Target, a DUF2190 family protein from Candidatus Bathyarchaeota archaeon: MTDLWPDAEVGEMISDGTALSFEAASTITKGDLVYLSADMTVSKCTSASQHSLGVALTTVETGEVCSVCTRGVVKVTAGDAIARGENVQTDADAQAVTLADGSVAYDQTEIPDRIARAVGVALQTFASGDTGLIHVSKA

Starting minibinder: SNERTHEAGGVNMVLDEEGQTIRLVDKNGEVYTLEEKDLAKQSKKLPPDVRTAMTAALIKLFNQ

The two are predicted to dock like this:
Amino acid sequence: MTDLWPDAEVGEMISDGTALSFEAASTITKGDLVYLSADMTVSKCTSASQHSLGVALTTVETGEVCSVCTRGVVKVTAGDAIARGENVQTDADAQAVTLADGSVAYDQTEIPDRIARAVGVALQTFASGDTGLIHVSKA
Amino acid sequence: SNERTHEAGGVNMVLDEEGQTIRLVDKNGEVYTLEEKDLAKQSKKLPPDVRTAMTAALIKLFNQ
């Protein structure tokens, strides 16, 4: 496991951008990918199928307010190898992985779901478990 | 500025990255300005239909 950007912490936003606050409905660790689990409420991602809105900038308990980067450059943990320039999504552990192509069936819901799963783009080449930079582009 | 706008439920939503705010305009022209960093707290002060519409507009923005 390599730290590809040692000047920042995991979950640190290093650019200008957008950070929105939401109530937490789960425990969330700084650097987790999070999703809307209820109106104006976020939870730590627990499935690769979830539509993450961005990266938690704070560690919080349930009921506390979580700051989420929805646009900007943020340090994350890779759940698998990611090539520089690839689109990324969440995995089941709230870590970044390459955006999957989706199911083998082609229908009208597959393209919107793939767009909704995409969180941003890898700015560095990650091996599995590496920490480094992505650009989040949800908001 | 890099403003992004979306509409849901008769409410227009604009994210203003420079001002770090979300501006909502409801069907009657009433304007609500919420700070992005305090969105969780300030959104609770919105009329319920405006808060629901804002959530729907955010989902549209996130899934574009």
């Amino acid at each position: 496991m390599t730290d590809l950007w040692p000047d920042a912490e995991v979950g640190e936003m290093i650019s200008d951008g957008t950070a929105l606050s939401f109530e937490a409905a789960s425990t969330i660790t700084k650097g987790d990918l999070v999703y809307l689990s209820a109106d104006m409420t976020v939870s730590k991602c627990t499935s690769a199928s979830q539509h993450s809105l961005g990266v938690a900038l704070t560690t919080v308990e349930t009921g506390e307010v979580c700051s989420v980067c929805t646009r900007g450059v943020v340090k994350v943990t890779a759940g698998d190898a990611i090539a520089r320039g690839e689109n990324v999504q969440t995995d089941a552990d709230a870590q970044a992985v390459t955006l999957a192509d989706g199911s083998v069936a082609y229908d009208q819901t597959e393209i919107p779901d793939r767009i909704a799963r995409a969180v941003g783009v890898a700015l560095q080449t990650f091996a599995s478990g590496d920490t480094g930079l992505i650009h989040v582009s949800k908001a | 500025s890099n403003e992004r706008t979306h509409e849901a439920g008769g409410v227009n939503m604009v994210l203003d990255e420079e001002g770090q705010t979300i501006r909502l305009v409801d069907k009657n022209g009433e304007v609500y300005t919420l700070e992005e960093k305090d969105l969780a707290k300030q959104s609770k002060k919105l009329p319920p239909d405006v808060r629901t519409a804002m959530t729907a507009a955010l989902i549209k923005l996130f899934n574009q």

All structures are computed, and every effect on binding is a prediction drawn from them rather than a measurement.

## Mutant 1

The starting design, the first baseline, receives L15Q, K37I, D38E and T55N. Binder K37 hydrogen-bonds through its backbone to target S21, and T55 rests against target D39, while L15 and D38 only graze the target.

Computed binding goes down sharply. The mutant cannot be placed reliably on the target, and the loss cannot be assigned to any one replacement.

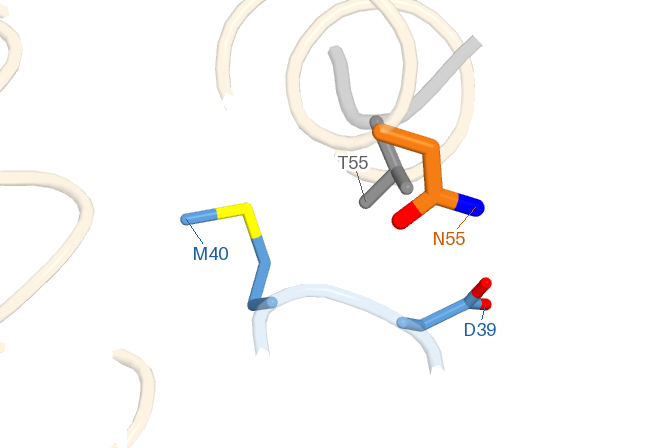
T55N is overlaid on the baseline pose near target D39 and M40, with the old side chain gray, the new one orange and target residues blue. Only one of the repeated predictions is pictured each time, with dashes for its possible hydrogen bonds; the text goes by what most predictions agree on, which may be fewer bonds.

## Mutant 2

This mutant combines M13L, I22V, D38N and T55S. Binder T55, in the second helix, lies against target D39; the other three have marginal contact at most.

The modelled interface improves, and the mutant becomes the baseline. S55 hydrogen-bonds to target D39 and the backbone of target M40 and fits against both, although binder L61 leaves target A139. The smaller serine may bring its hydroxyl closer to these partners, but its contribution is not isolated.

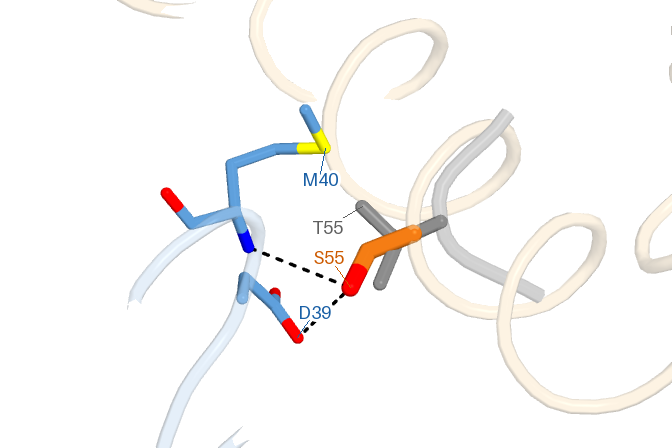
T55S is shown with target D39 and M40.

## Mutant 3

S55K replaces the serine that hydrogen-bonds to target D39 and M40.

The mutant is expected to be a much weaker binder, and no dependable bound arrangement emerges. Although lysine could in principle pair with aspartate, the helix probably sits too close to the target here to admit so long a side chain.

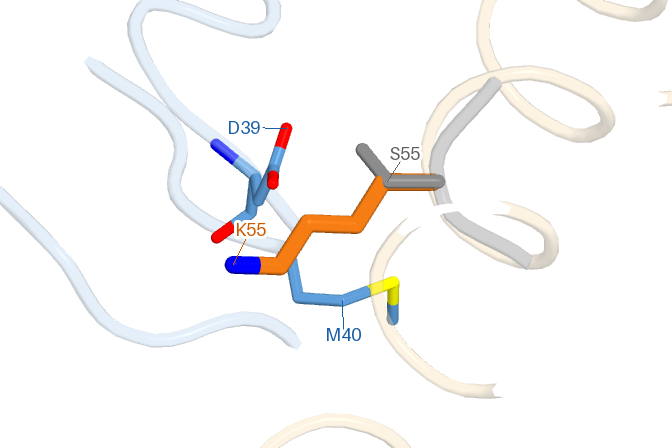
S55K is overlaid on the baseline pose beside target D39 and M40.

## Mutant 4

K37I alone alters the binder loop residue whose backbone bonds to target S21.

The replacement is predicted to impair binding severely, leaving the binder's position uncertain. It could by itself account for mutant 1. A backbone bond does not require lysine, so the contacts offer no direct explanation; a hydrophobic residue may favor a different loop shape.

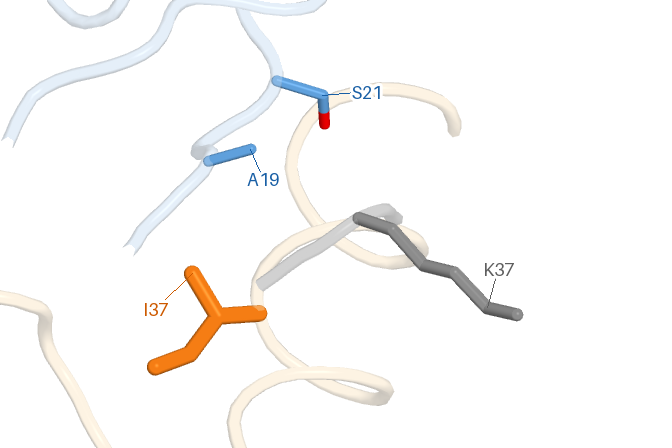
K37I is superposed on the baseline pose with target A19 and S21.

## Mutant 5

N2S, E36A, M54L and S55T are made together. Binder E36 touches target L20 and shares a backbone hydrogen bond with target S21. M54 meets target M40, S55 bonds to target D39 and M40, and N2 has no regular partner.

Computed binding goes down. A36 keeps the backbone bond but loses target L20, and L54 still meets target M40. T55 lacks the serine's hydrogen bonds, a plausible cause that agrees with mutant 2, though the other replacements may contribute.

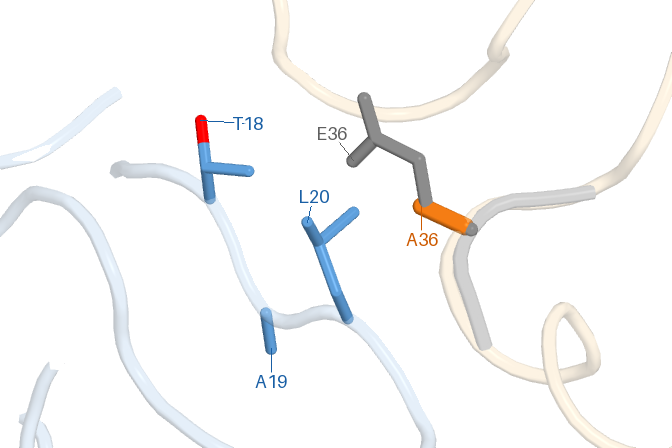
E36A is shown with target T18, A19 and L20.

## Mutant 6

Q64W changes the binder's last residue, which only brushes target I115.

The modelled interface deteriorates greatly, with no well-defined complex. So faint an original contact does not explain this. The bulky indole may disturb the neighboring end of the helix, where binder F62 is seated on the target.

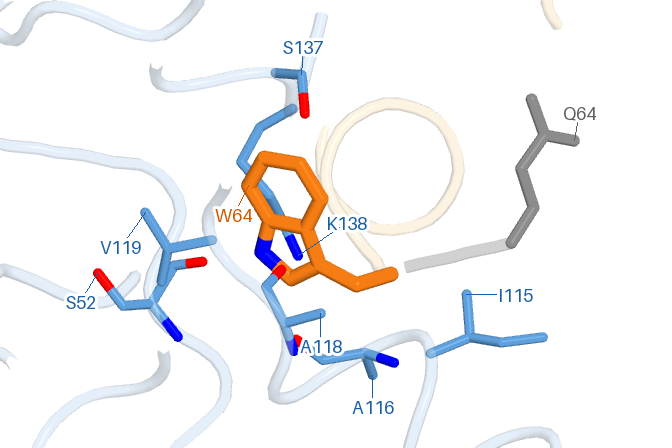
Q64W is overlaid on the baseline pose among target S52, I115, A116, A118, V119, S137 and K138.

## Mutant 7

R51H and L58E replace two residues of the binder's second helix that both lie against target M40.

A far weaker binder is expected, and its placement is unresolved. Glutamate would put a charge beside a nonpolar methionine, while histidine lacks arginine's long, flexible reach. Either or both could be responsible.

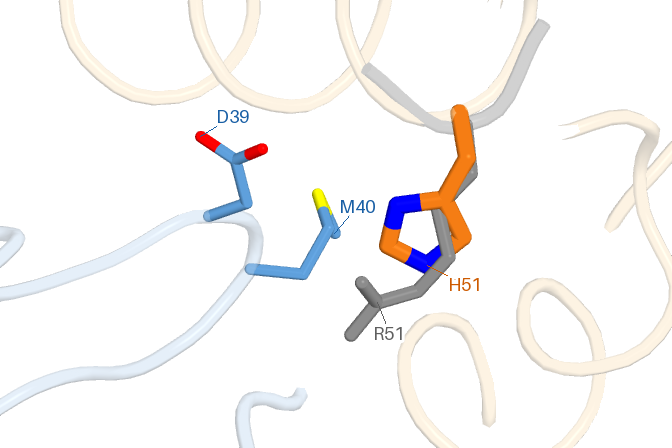
R51H is superposed on the baseline pose near target D39 and M40.

## Mutant 8

E17Q accompanies Q64L. Binder E17, in a loop, touches target G17 and bonds to its backbone, while Q64 grazes target I115.

The pair is predicted to impair binding. Q17 keeps its hydrogen bond and adds one to target T18, and L64 reaches target L36, H51, L53 and K138. However, binder F62 loses target L36, and binder N63 loses target A116. The leucine may compete with its neighbors for the same surface, so added contacts need not mean a better fit.

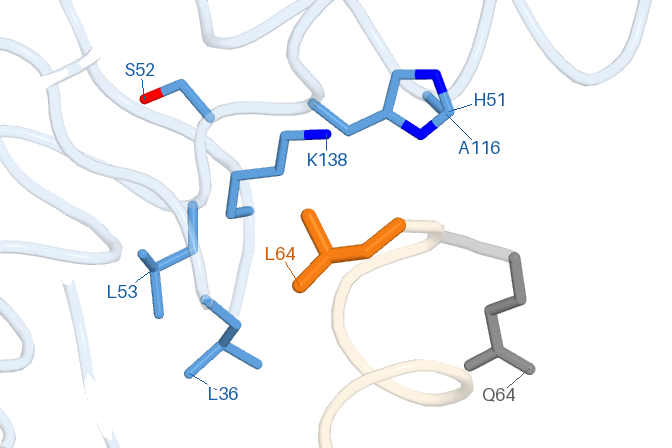
Q64L is shown with target L36, H51, S52, L53, A116 and K138, with the baseline binder overlaid on the mutant's pose.

## Mutant 9

E36A is now paired with Q64S. Binder E36 contacts target L20 and the backbone of target S21, and Q64 skims target I115.

Computed binding goes up, and both replacements enter the baseline. A36 retains only the backbone bond, S64 has no persistent partner, and binder E17 no longer rests on target G17. These contacts do not explain the gain, although a preference for a small final residue would fit mutants 6 and 8.

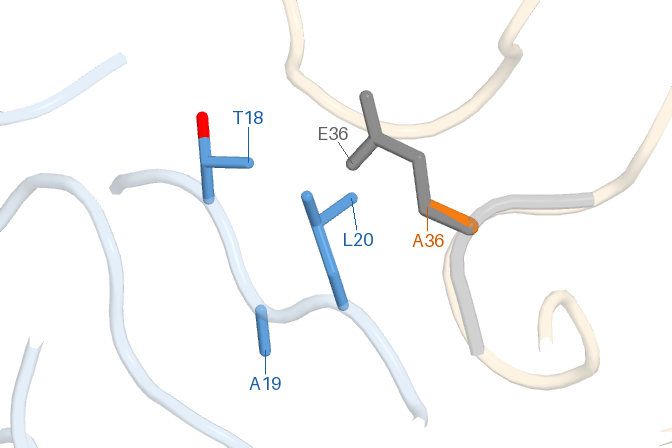
E36A appears beside target T18, A19 and L20.

## Mutant 10

The replacements are R4K, N38E, L39F and M54K. Binder R4 touches target A139 near the like-charged target R71, and N38 grazes target S21. L39, in the first helix, sits against target L20 and M40, and M54 also meets that methionine.

Predicted binding falls steeply, and no reliable complex is obtained. Phenylalanine may crowd this nonpolar patch and lysine would bring charge to it, but the four effects cannot be separated.

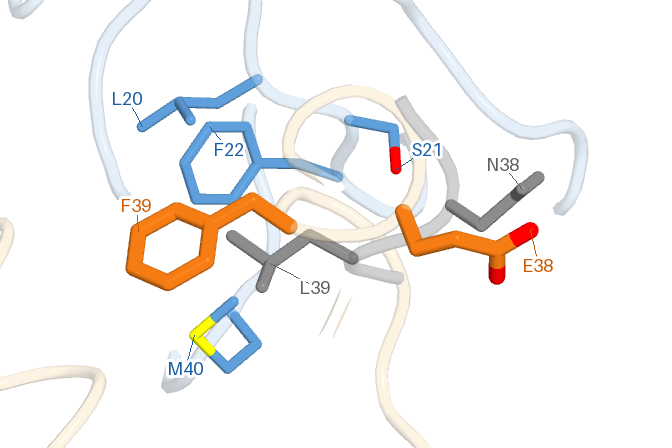
L39F and N38E are overlaid on the baseline pose with target L20, S21, F22 and M40.

## Mutant 11

A8V and T52S are introduced together. Binder A8, in the first strand, has no lasting target contact, while T52, in the second helix, hydrogen-bonds to target D39.

This mutant is expected to be a stronger binder and becomes the baseline. S52 keeps the hydrogen bond and V8 stays off the interface, so the contacts reveal neither the reason nor which replacement matters.

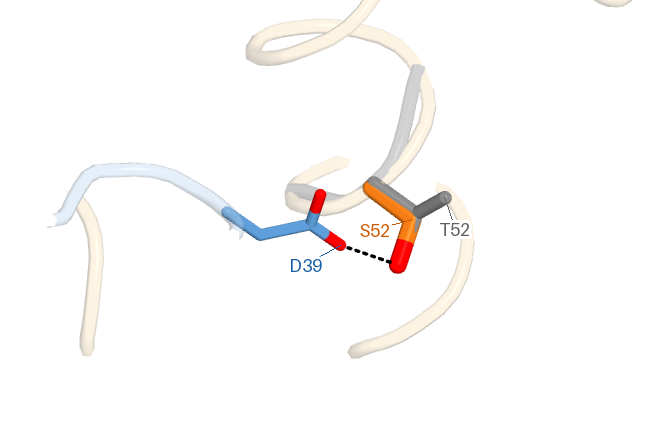
T52S is shown with target D39.

## Mutant 12

A56G and I59E both fall in the binder's second helix. I59 leans on target L36, whereas A56 has no stable partner.

The modelled interface deteriorates. E59 still reaches target L36, and contact with target F22 passes from binder L58 to F62. A carboxylate probably suits the leucine less well than isoleucine does, and glycine may also loosen the helix.

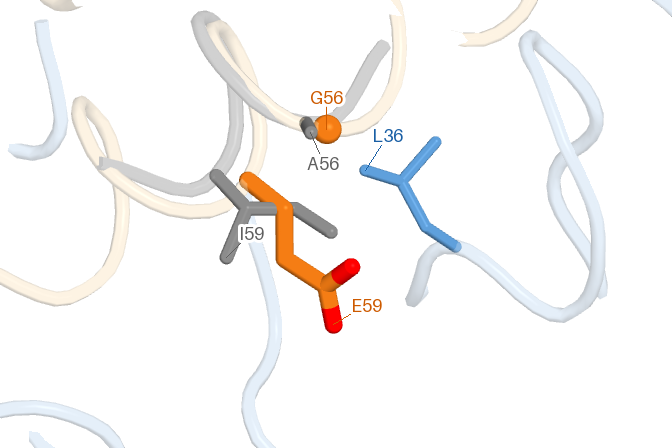
I59E and A56G are shown with target L36.

## Mutant 13

This mutant carries S1G, R4Q, E35D and S52K. Binder R4 bonds to the backbone of target A139 near target R71, and S52 bonds to target D39. S1 and E35 make no consistent contact.

Computed binding goes down markedly. Q4 and K52 only graze their former partners, and both hydrogen bonds disappear. These losses may outweigh any relief from removing a positive charge near target R71. The new lysine forms no salt bridge with target D39.

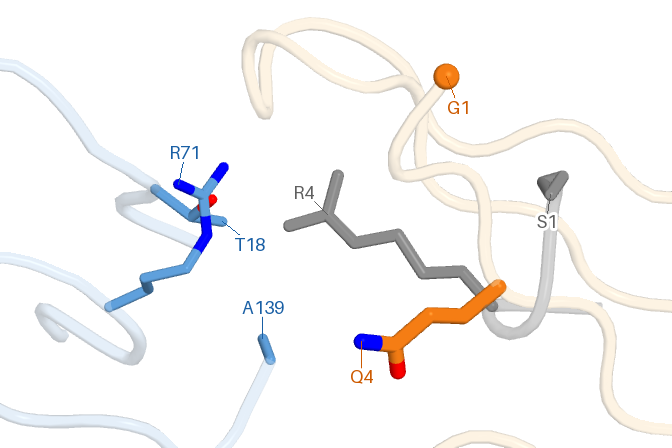
R4Q and S1G are shown with target T18, R71 and A139.

## Mutant 14

N12E alters a residue of the binder's second strand that has no sustained contact with the target.

The replacement is predicted to improve binding and is carried into the baseline. E12 likewise has no regular partner. The gain belongs to this replacement, but the contacts do not explain it; an indirect effect on charge or fold is possible.

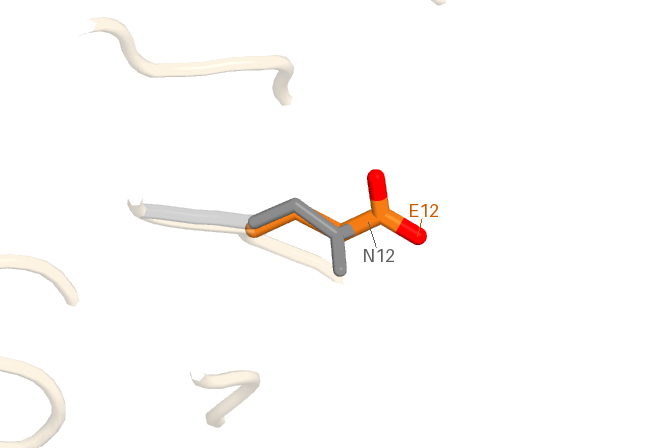
N12E is shown with no target residue near enough to draw.

## Mutant 15

H6E is combined with I59E. Binder H6, in the first strand, lies outside the interface, and I59 touches target L36.

The modelled interface deteriorates severely, and the binder has no settled position. As in mutant 12, charge beside the target leucine is a likely factor, although I59E is not isolated in either case.

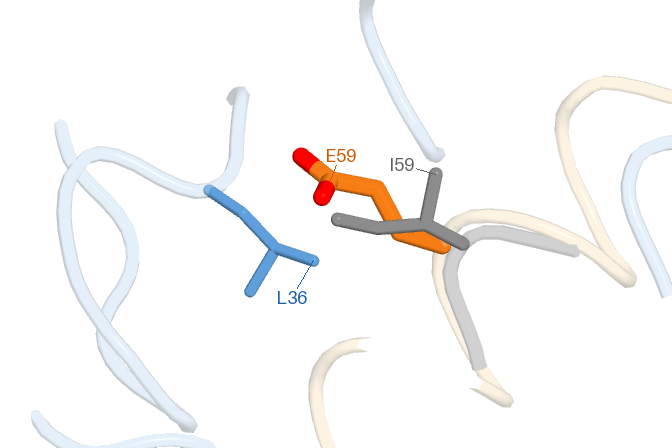
I59E is superposed on the baseline pose beside target L36.

## Mutant 16

L39Q replaces the binder leucine that nestles against target L20 and M40 and bonds through its backbone to target S21.

A much weaker binder is predicted, with no trustworthy bound pose. Glutamine is broadly similar in size but polar, which suggests that this site depends on hydrophobic packing. Mutant 10 hints that shape matters as well.

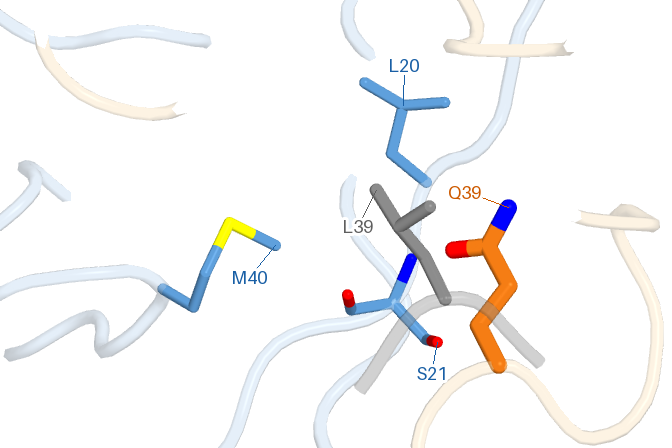
L39Q is overlaid on the baseline pose with target L20, S21 and M40.

## Mutant 17

L15F, E18P, A36L and K37L are made together. Binder A36 and K37 hold target S21 through backbone hydrogen bonds. L15 skims target T18, L20 and A139, and E18 skims target G17.

The set is predicted to impair binding greatly. Binder F15 and L36 now press on target L20, while binder F62 loses it. L37 touches target A19 but lacks the bond to target S21. The added hydrophobic bulk may displace existing interactions, and the change at position 37 echoes K37I, though proline could also contribute.

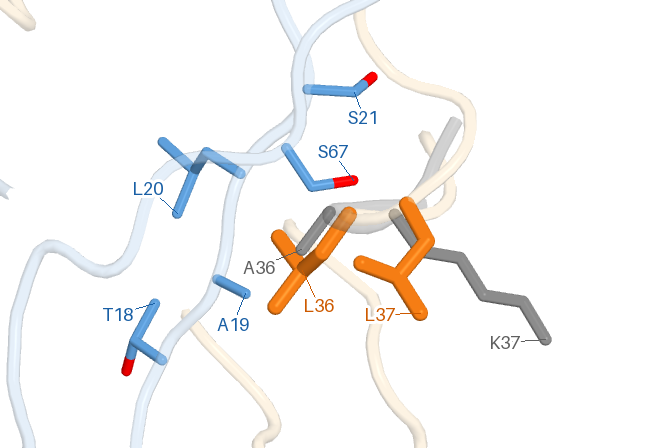
A36L and K37L are shown with target T18, A19, L20, S21 and S67.

## Mutant 18

E18D is paired with R51T. Binder E18 only brushes target G17, whereas R51 lies along target M40 and hydrogen-bonds to the backbone of target D39.

Computed binding drops sharply, and the complex is poorly defined. Threonine is probably too short to reproduce the arginine's contacts. This agrees with mutant 7, although both mutants carry a second replacement.

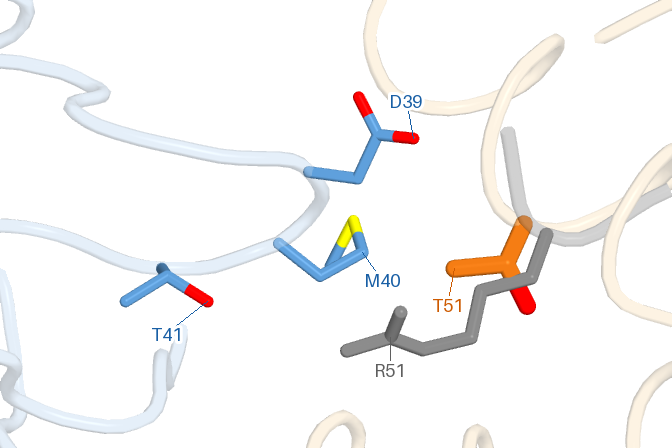
R51T is overlaid on the baseline pose near target D39, M40 and T41.

## Final design and target preferences

Mutant 14 is the best design overall. It carries A8V, N12E, M13L, I22V, E36A, D38N, T52S, T55S and Q64S, has a confidently modelled interface, and is expected to be a much stronger binder than the starting design.

Final sequence: SNERTHEVGGVELVLDEEGQTVRLVDKNGEVYTLEAKNLAKQSKKLPPDVRSAMSAALIKLFNS

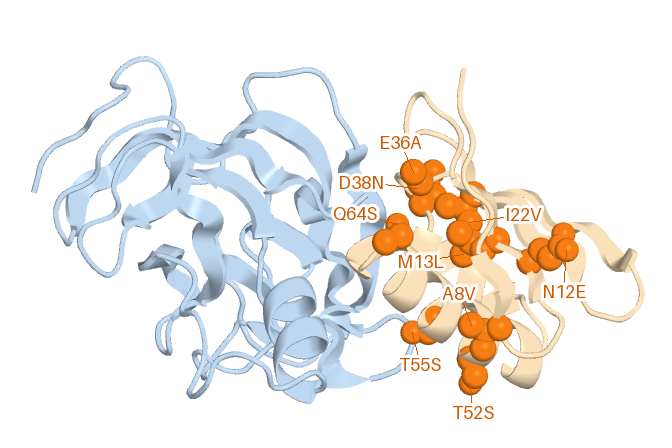
The final complex is shown with the target pale blue, the binder pale orange and side chains that differ from the start as orange spheres.

The predictions favor a binder that holds the target strand at S21 through the backbones of binder residues 36, 37, 39 and 40, with a salt bridge from binder K44 to target E23 alongside. Alanine suffices at position 36, while lysine is preferred to a hydrophobic residue at 37.

They also favor nonpolar cover for the target's hydrophobic residues. Binder L39, M54 and L58 surround target M40, joined by the long side chain of R51. Binder I59 meets target L36, and the aromatic F62 spans target L20, L53, T70, K138 and A139. The evidence is most direct for L39; the roles of binder A40, K44 and F62 rest on modelled contacts alone.

Beside target D39, small hydroxyl-bearing side chains fare best, with serine at binder positions 52 and 55. A small residue also appears preferable at 64, and glutamate at 12 is favored for reasons the contacts leave open. The predictions argue against lysine at 52 or 55, polar or charged replacements in the hydrophobic patches, shortening R51, and bulk at the binder's C-terminus.